The target is a lipocalin-like protein from Flavobacterium.

Target sequence: MKKLRFLTFIVLLFASCNSNENPPIAEPLTFEPSLLLKTWTYDTVLLQGNLYLYDHNPDCFKDYFTYRNNEGQMYQYDEIYFTNTYCSGNQSILTWEPAGDHINFYFGTVIVDEYKVISLTEKLFTFAIDRDIDNDGKKEHLIITAIPYDIFNSSKIKDKKNQKLKTFPVKLNF

Starting minibinder: MIIHFFAREKDGDRFLGNIRVKPGEPHHGVVYDPETLTEEEAKEIVRKKYPDLDPDTLRVKLRPDPD

Computed backbone of the complex, before any changes:
Amino acid sequence: MKKLRFLTFIVLLFASCNSNENPPIAEPLTFEPSLLLKTWTYDTVLLQGNLYLYDHNPDCFKDYFTYRNNEGQMYQYDEIYFTNTYCSGNQSILTWEPAGDHINFYFGTVIVDEYKVISLTEKLFTFAIDRDIDNDGKKEHLIITAIPYDIFNSSKIKDKKNQKLKTFPVKLNF
Amino acid sequence: MIIHFFAREKDGDRFLGNIRVKPGEPHHGVVYDPETLTEEEAKEIVRKKYPDLDPDTLRVKLRPDPD
Repeated sequence: MKKLRFLTFIVLLFASCNSNENPPIAEPLTFEPSLLLKTWTYDTVLLQGNLYLYDHNPDCFKDYFTYRNNEGQMYQYDEIYFTNTYCSGNQSILTWEPAGDHINFYFGTVIVDEYKVISLTEKLFTFAIDRDIDNDGKKEHLIITAIPYDIFNSSKIKDKKNQKLKTFPVKLNF
Repeated sequence: MIIHFFAREKDGDRFLGNIRVKPGEPHHGVVYDPETLTEEEAKEIVRKKYPDLDPDTLRVKLRPDPD
């Protein structure tokens, strides 16, 4: 029961039949990774049917993250987040890897998390993660929406305050 | 006054750090007034502290200290 996703690209499957004995058969990507190559900010978090605004520090810049794939920054992910009252930025730097419908994240050679890509366009990035957000030993399934962000040209980025949504109580940074 | 400084890069600005400017505190021998600190002065503080940064990519944003 394969919905085919381009499956019409079954031709590629035979490609695993190319005399290339070692490479595992990789699943085709379900999203275009080049669309990731920009700076994003978190917008909303969906948990158990409840929609929340991401909890940015209102006195600071928004928390944001960037996917890079350039000479000198091959498959680099960096995230900046603001957790204190004087707006010191904190940084996490990881390696990212697209695989099937997921993005894997590594610190060195250790996988540290994965995002399941739900939707990716020029203007919207929606993904799912499983994370223990309340330290009870159980992972919650979160659906997170991110939007493009330019810290220097975004003085008018609209806040969803008018929708009266609650803010999500936990930072999502790595 | 807090100086947030970045390197402009192809895929987005890369955050490099923060410098806090306090009244009476020298930065490379110069005492700046945090209340009137300009973007140009902030860039000068960053360049003097980090001379290896490419000045053409340097961007700054100024934030007042929270109270």

All structures and effects on binding described here come from computation, and none has been measured.

The first mutant changes the binder's lysine 61 to tyrosine, and predicted binding is essentially unchanged. This position is on the binder's third strand. Neither version can be placed on the target with confidence, so there are no reliable contacts to compare. The starting design remains the running best.

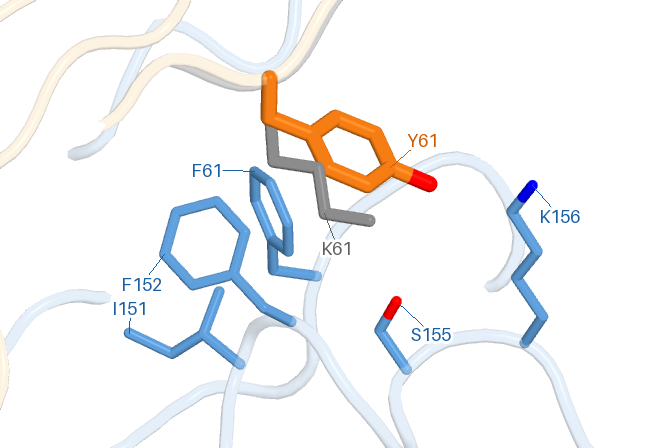
Lysine 61 to tyrosine near the target's Phe61, Ile151 and Phe152, with the old side chain in gray, the new one in orange and target residues in blue. Dashes in these pictures mark polar contacts in a single prediction; the text follows the consensus of the predictions, so the two can differ.

Mutating arginine 59 to valine, on the same strand, is predicted to be harmful. A long, positively charged side chain gives way to a short hydrophobic one, but the docking is uncertain both before and after, so contacts cannot explain the drop. Arg59 stays.

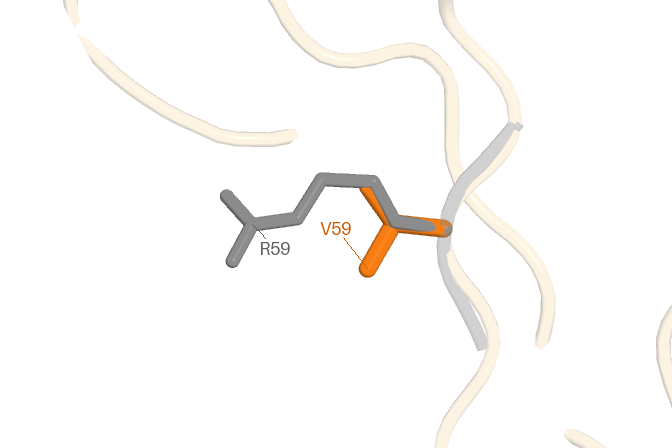
Arginine 59 to valine, with the old binder laid onto the new pose and no target residue near enough to draw.

Glutamate 9 to threonine, on the binder's first strand, is expected to reduce affinity. Threonine is still polar, but it has neither the charge nor the reach of glutamate. With no trustworthy binding mode for either sequence, it is unclear which of these matters, and the starting design is kept.

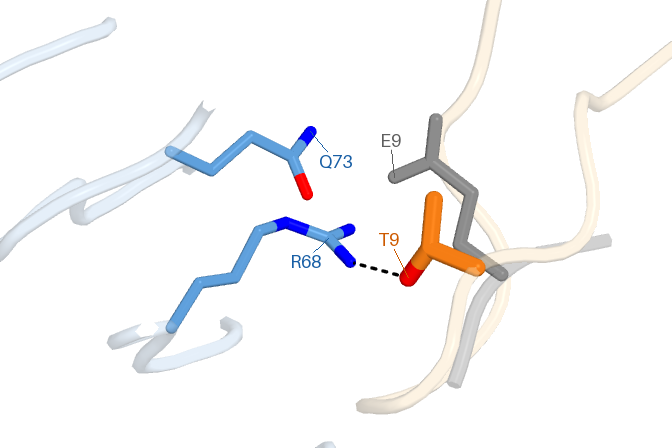
Glutamate 9 to threonine, shown with the target's Arg68 and Gln73.

With aspartate 11 to tyrosine, predicted binding is greatly improved. Position 11 sits in the loop between the binder's first two strands, and the complex now settles into a defined arrangement, which it did not do with aspartate. Tyr11 rests against the target's Leu37, Arg68 and Asn70. Its main chain also hydrogen bonds to the target's Thr39, through both the backbone and the side chain of that residue.

A plausible reading is that the ring gives the loop an anchor. Tyrosine offers a broad surface to a leucine and to the long side chain of an arginine, while remaining polar enough for a partly exposed site. A small, charged aspartate offers little of that surface. This mutant becomes the running best, and Tyr11 is carried forward.

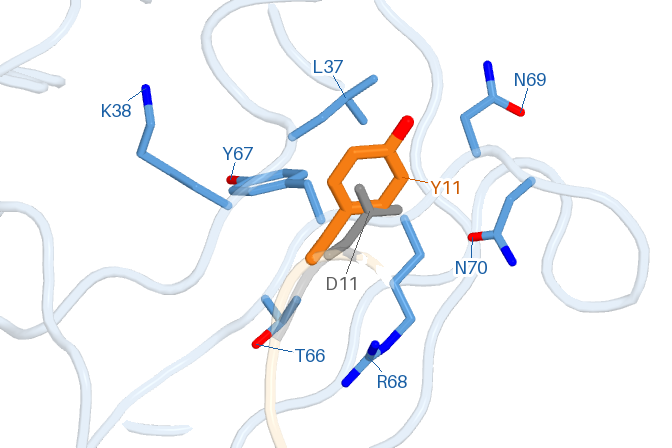
Aspartate 11 to tyrosine among the target's Leu37, Lys38, Thr66, Tyr67, Arg68, Asn69 and Asn70.

Next door, at the start of the second strand, glycine 12 to tyrosine is predicted to be very harmful. The backbone of the binder's Gly12 hydrogen bonds to the target's Arg68, and with tyrosine here the complex no longer has a dependable geometry. Glycine can approach a partner closely and adopt backbone angles that are difficult for other residues, so the ring may either crowd the target or distort the turn. Gly12 is retained.

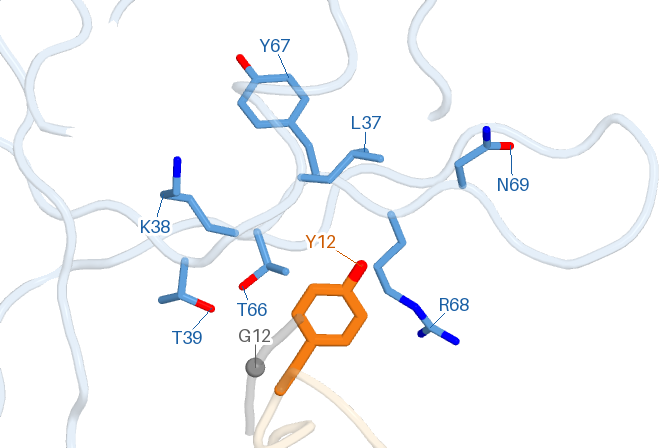
Glycine 12 to tyrosine, with nearby target residues including Leu37, Thr39, Thr66 and Arg68.

Predicted binding is reduced when arginine 59 is changed to isoleucine. Both side chains touch the target's Phe152, but elsewhere the binder's Arg63 loses its contact with the target's Cys87. The binder's Asp13 also no longer sits close to the like-charged Asp150 of the target, a separation that brings no net benefit. Since valine fared poorly here too, the position may prefer arginine's length or charge to a branched hydrophobic residue. The running best keeps its arginine.

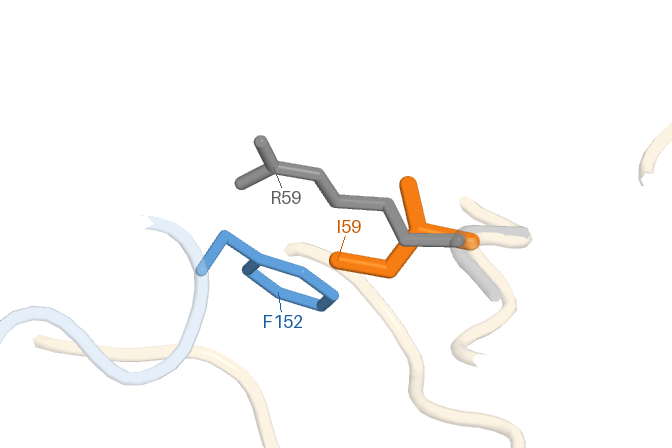
Arginine 59 to isoleucine beside the target's Phe152.

Aspartate 13 to leucine, on the second strand, is expected to reduce affinity sharply. The binder's Asp13 lies against the target's Phe152 and close to its Asp150, so on paper leucine would remove a repulsion and add hydrophobic packing. Instead, the mutant cannot be docked reliably. The contacts don't explain this, although the aspartate may help shape the neighboring turn. The mutation is dropped.

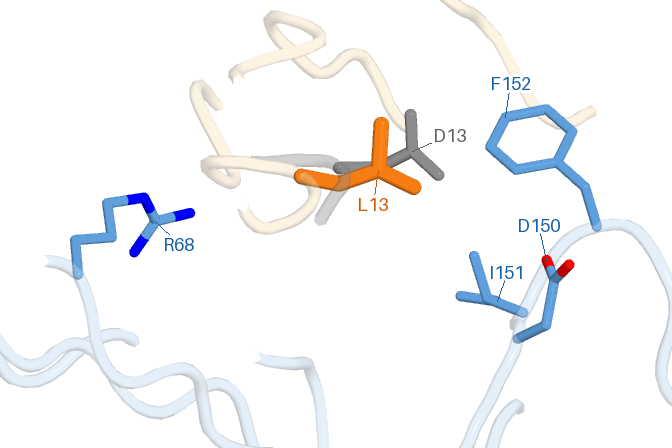
Aspartate 13 to leucine near the target's Arg68, Asp150, Ile151 and Phe152.

Changing lysine 61 to leucine is predicted to be helpful. The binder's Lys61 lies on a hydrophobic patch formed by the target's Phe61, Ile151 and Phe152, and leucine meets the same residues. New contacts appear elsewhere, between the binder's Phe15 and the target's Phe82, and between the binder's Arg63 and the target's Phe61.

Leucine probably suits the patch because it covers it without bringing a charge into nonpolar surroundings. Tyrosine also removed the charge and made no difference, but it is bulkier and was tried before the binder had a settled position. Leu61 joins Tyr11 in the running best.

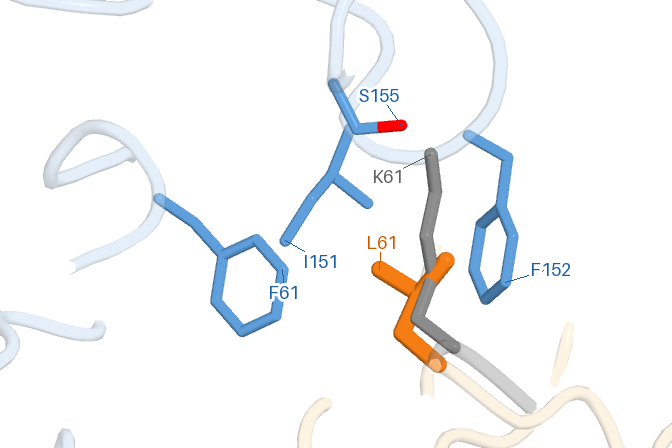
Lysine 61 to leucine, shown with the target's Phe61, Ile151, Phe152 and Ser155.

Proline 66 to methionine, in the binder's C-terminal tail, leaves predicted binding much reduced. Pro66 nestles against the target's Thr85 and Tyr86, whereas methionine keeps Thr85 but exchanges Tyr86 for the target's Asp59. Farther away, the binder's Asp13 loses a backbone hydrogen bond to the target's Tyr64, and the binder's Phe15 parts from Phe82. A new contact between the binder's Asn18 and the target's Ser88 does not make up for this. Proline rings often sit well on aromatic faces, and this one may also stiffen the tail. It stays in place.

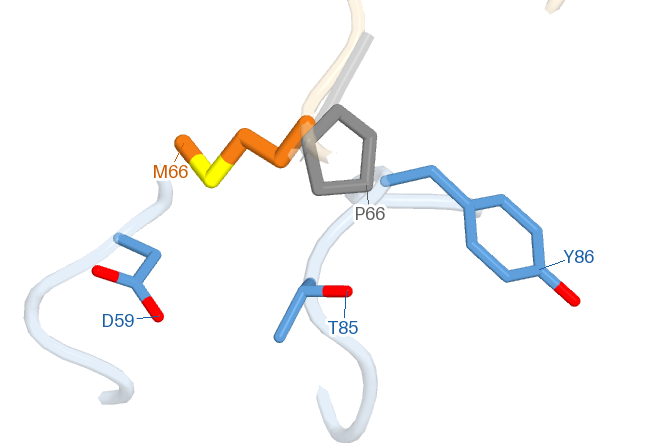
Proline 66 to methionine beside the target's Asp59, Thr85 and Tyr86.

The mutation of leucine 61 to isoleucine is predicted to be harmless, with no clear gain either. The new side chain covers the target's Phe61, Ile151 and Phe152 just as the old one does. This suggests that the patch accepts a medium-sized aliphatic residue without being particular about where it branches. The running best keeps Leu61.

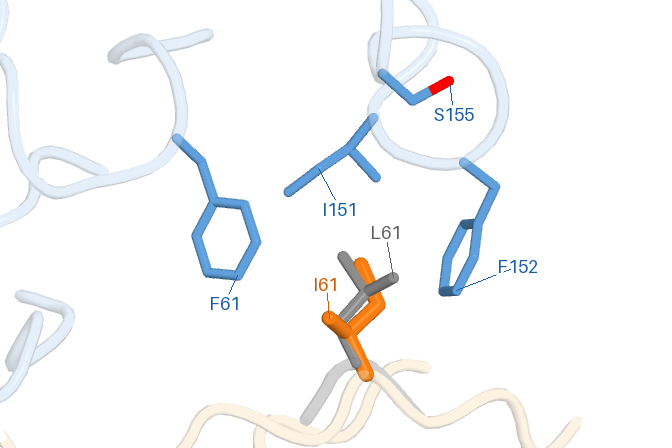
Leucine 61 to isoleucine, with the target's Phe61, Ile151, Phe152 and Ser155.

On the first strand, phenylalanine 6 to valine is expected to reduce affinity substantially. The binder's Phe6 reaches the target's Ile151 and Phe152, while valine reaches only Phe152. The rest of the strand readjusts. The binder's Ile2 leaves the target's Tyr86 for Phe61 and Cys87, and the binder's His4 trades a hydrogen bond with the Cys87 backbone for one with the target's Tyr64. The binder's Tyr11 also loses its main-chain pairing with the target's Thr39. It seems that the large ring both fills space and keeps the strand properly seated, so Phe6 is kept.

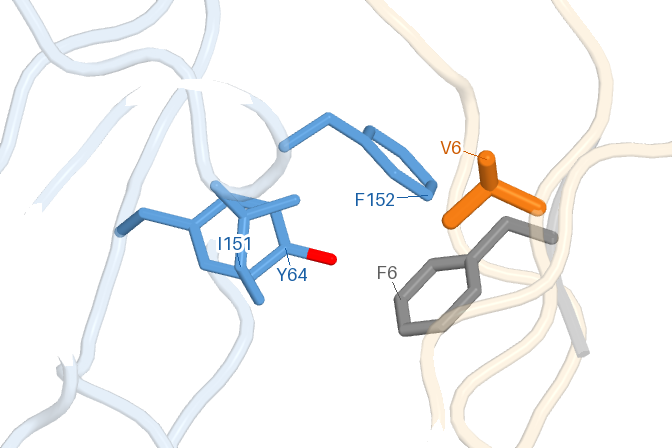
Phenylalanine 6 to valine near the target's Tyr64, Ile151 and Phe152.

For glycine 12 to aspartate, predicted binding is severely reduced. A negative charge might seem a good match for the target's Arg68, to which the glycine backbone hydrogen bonds, yet the mutant has no convincing placement on the target. Tyrosine and aspartate differ greatly in size and chemistry, so their shared result suggests that this spot has little tolerance for a side chain. Glycine remains.

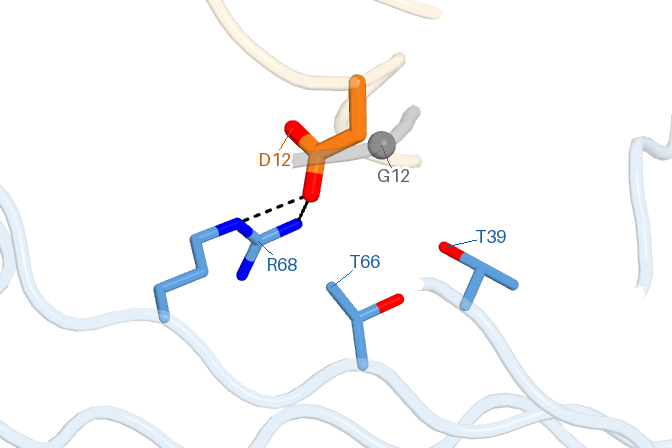
Glycine 12 to aspartate, shown with the target's Thr39, Thr66 and Arg68.

Asparagine 18 to aspartate, farther along the second strand, is expected to enhance affinity. The binder's Asn18 only grazes the target's Cys87, Ser88 and Gly89, whereas aspartate forms a hydrogen bond to the Gly89 backbone. The two side chains are nearly the same shape, but a carboxylate is a stronger acceptor for a backbone NH, which may account for the gain.

The improvement comes despite losses elsewhere: the binder's His4 gives up its hydrogen bond to the target's Cys87 backbone, and the binder's Phe15 no longer touches the target's Phe82. The running best now carries Tyr11, Asp18 and Leu61.

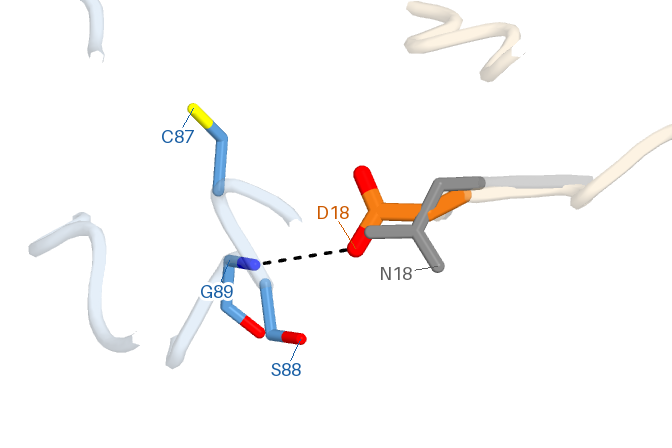
Asparagine 18 to aspartate beside the target's Cys87, Ser88 and Gly89.

Lengthening aspartate 13 to glutamate is predicted to be harmful. The side chain still touches the target's Phe152 and still lies near its Asp150, but the residue's backbone hydrogen bond moves from the target's Tyr64 to Arg68. The binder's Phe6 also loses contact with Tyr64, while the binder's Asp18 picks up the target's Ser88. Glutamate costs less than leucine did, so the charge may be useful here, with aspartate's shorter length giving the better fit. Asp13 is left as it is.

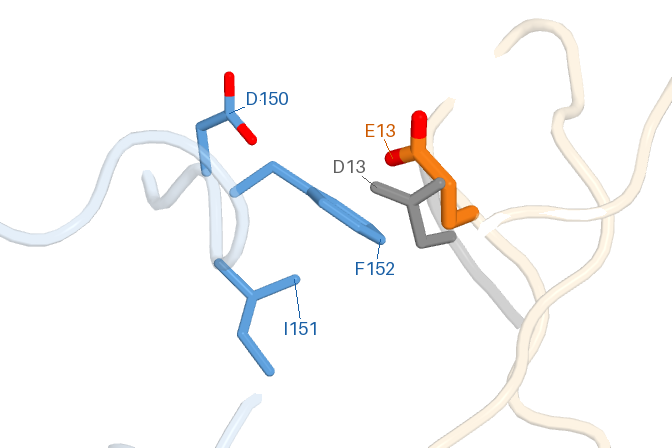
Aspartate 13 to glutamate near the target's Asp150, Ile151 and Phe152.

When aspartate 18 is mutated to glutamate, predicted binding is about unchanged. Glutamate preserves the hydrogen bond to the target's Gly89 backbone and adds a contact with Ser88, to no evident advantage. The result fits the idea that the carboxylate is what counts at this position, and that there is room for either length. The running best continues with Asp18.

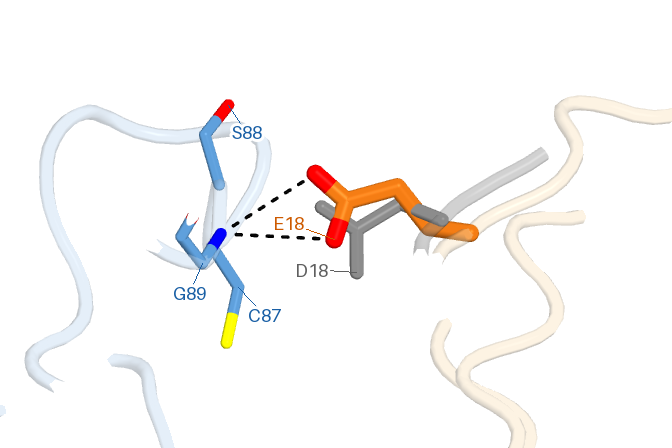
Aspartate 18 to glutamate, with the target's Cys87, Ser88 and Gly89.

Phenylalanine 6 to isoleucine is predicted to do considerable harm. In the running best, the ring touches the target's Tyr64, Ile151 and Phe152, and isoleucine holds on to Phe152 alone. The binder's His4 shifts from the target's Cys87 to Tyr64 and Phe82, and the backbone of the binder's Asp13 gains a hydrogen bond to the target's Arg68. Meanwhile, the binder's Tyr11 loses its hydrogen bonds to the target's Thr39.

As with valine, a smaller residue at position 6 disturbs the loop several residues away. Hydrophobicity alone appears insufficient, and the site probably needs the reach and flat shape of the ring. Phe6 stays.

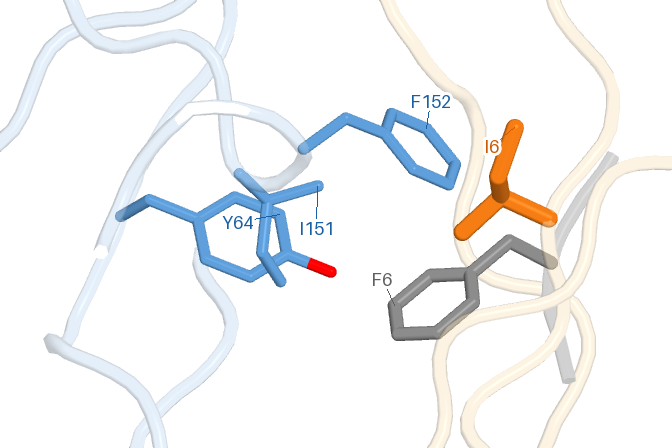
Phenylalanine 6 to isoleucine, shown with the target's Tyr64, Ile151 and Phe152.

Replacing glutamate 9 with phenylalanine is expected to reduce affinity by a wide margin. The binder's Glu9 forms a salt bridge with the target's Arg68 and a hydrogen bond with its Gln73. Phenylalanine can do neither, and the mutant's position on the target becomes uncertain. Together with the earlier threonine result, this points to a need for a long, acidic side chain, and the mutation is not kept.

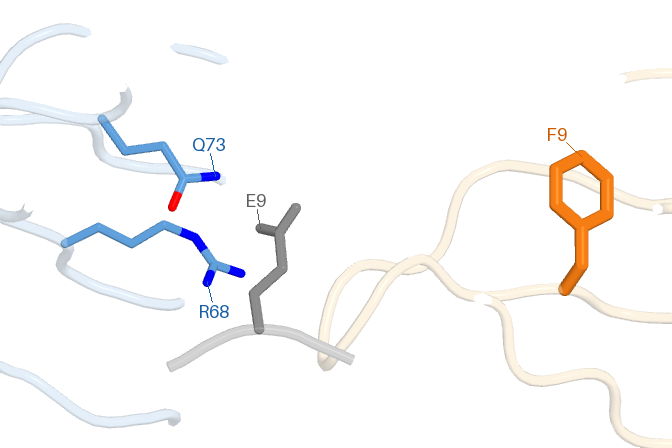
Glutamate 9 to phenylalanine, with the mutant laid onto the earlier design's pose beside the target's Arg68 and Gln73.

The best design overall combines aspartate 11 to tyrosine, asparagine 18 to aspartate and lysine 61 to leucine. Its predicted binding is greatly improved over the start, and its interface is modelled with confidence.

Final sequence: MIIHFFAREKYGDRFLGDIRVKPGEPHHGVVYDPETLTEEEAKEIVRKKYPDLDPDTLRVLLRPDPD

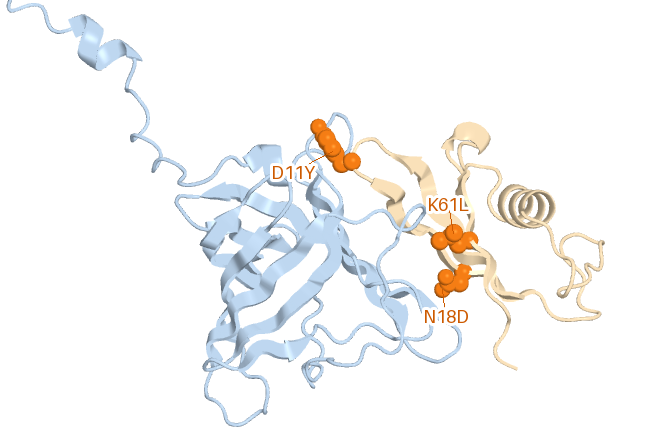
The whole final complex, with the target in pale blue, the binder in pale orange and the side chains that differ from the start as orange spheres.

Around the target's Leu37, Thr39 and Arg68, the predictions favor a binder turn with tyrosine at position 11, glycine at 12 and glutamate at 9 to pair with Arg68. On the hydrophobic surface of the target's Phe61, Tyr64, Ile151 and Phe152, they favor phenylalanine at binder position 6 and leucine or isoleucine at 61, flanked by Asp13 and Arg59. Along the target's stretch from Thr85 to Gly89, they favor either acidic residue at binder position 18 for the Gly89 backbone, and proline at 66 against Tyr86. The binder's Ile2, Arg20 and Asp67 also meet Tyr86, and His4, Phe15 and Arg63 add to the interface, but none of these was varied.

The predictions argue against shrinking the binder's Phe6, adding a side chain at Gly12, removing the charge of Glu9, or trading Pro66 for a flexible methionine. They also discourage lengthening Asp13, or making Asp13 or Arg59 hydrophobic simply because they touch an aromatic residue on the target.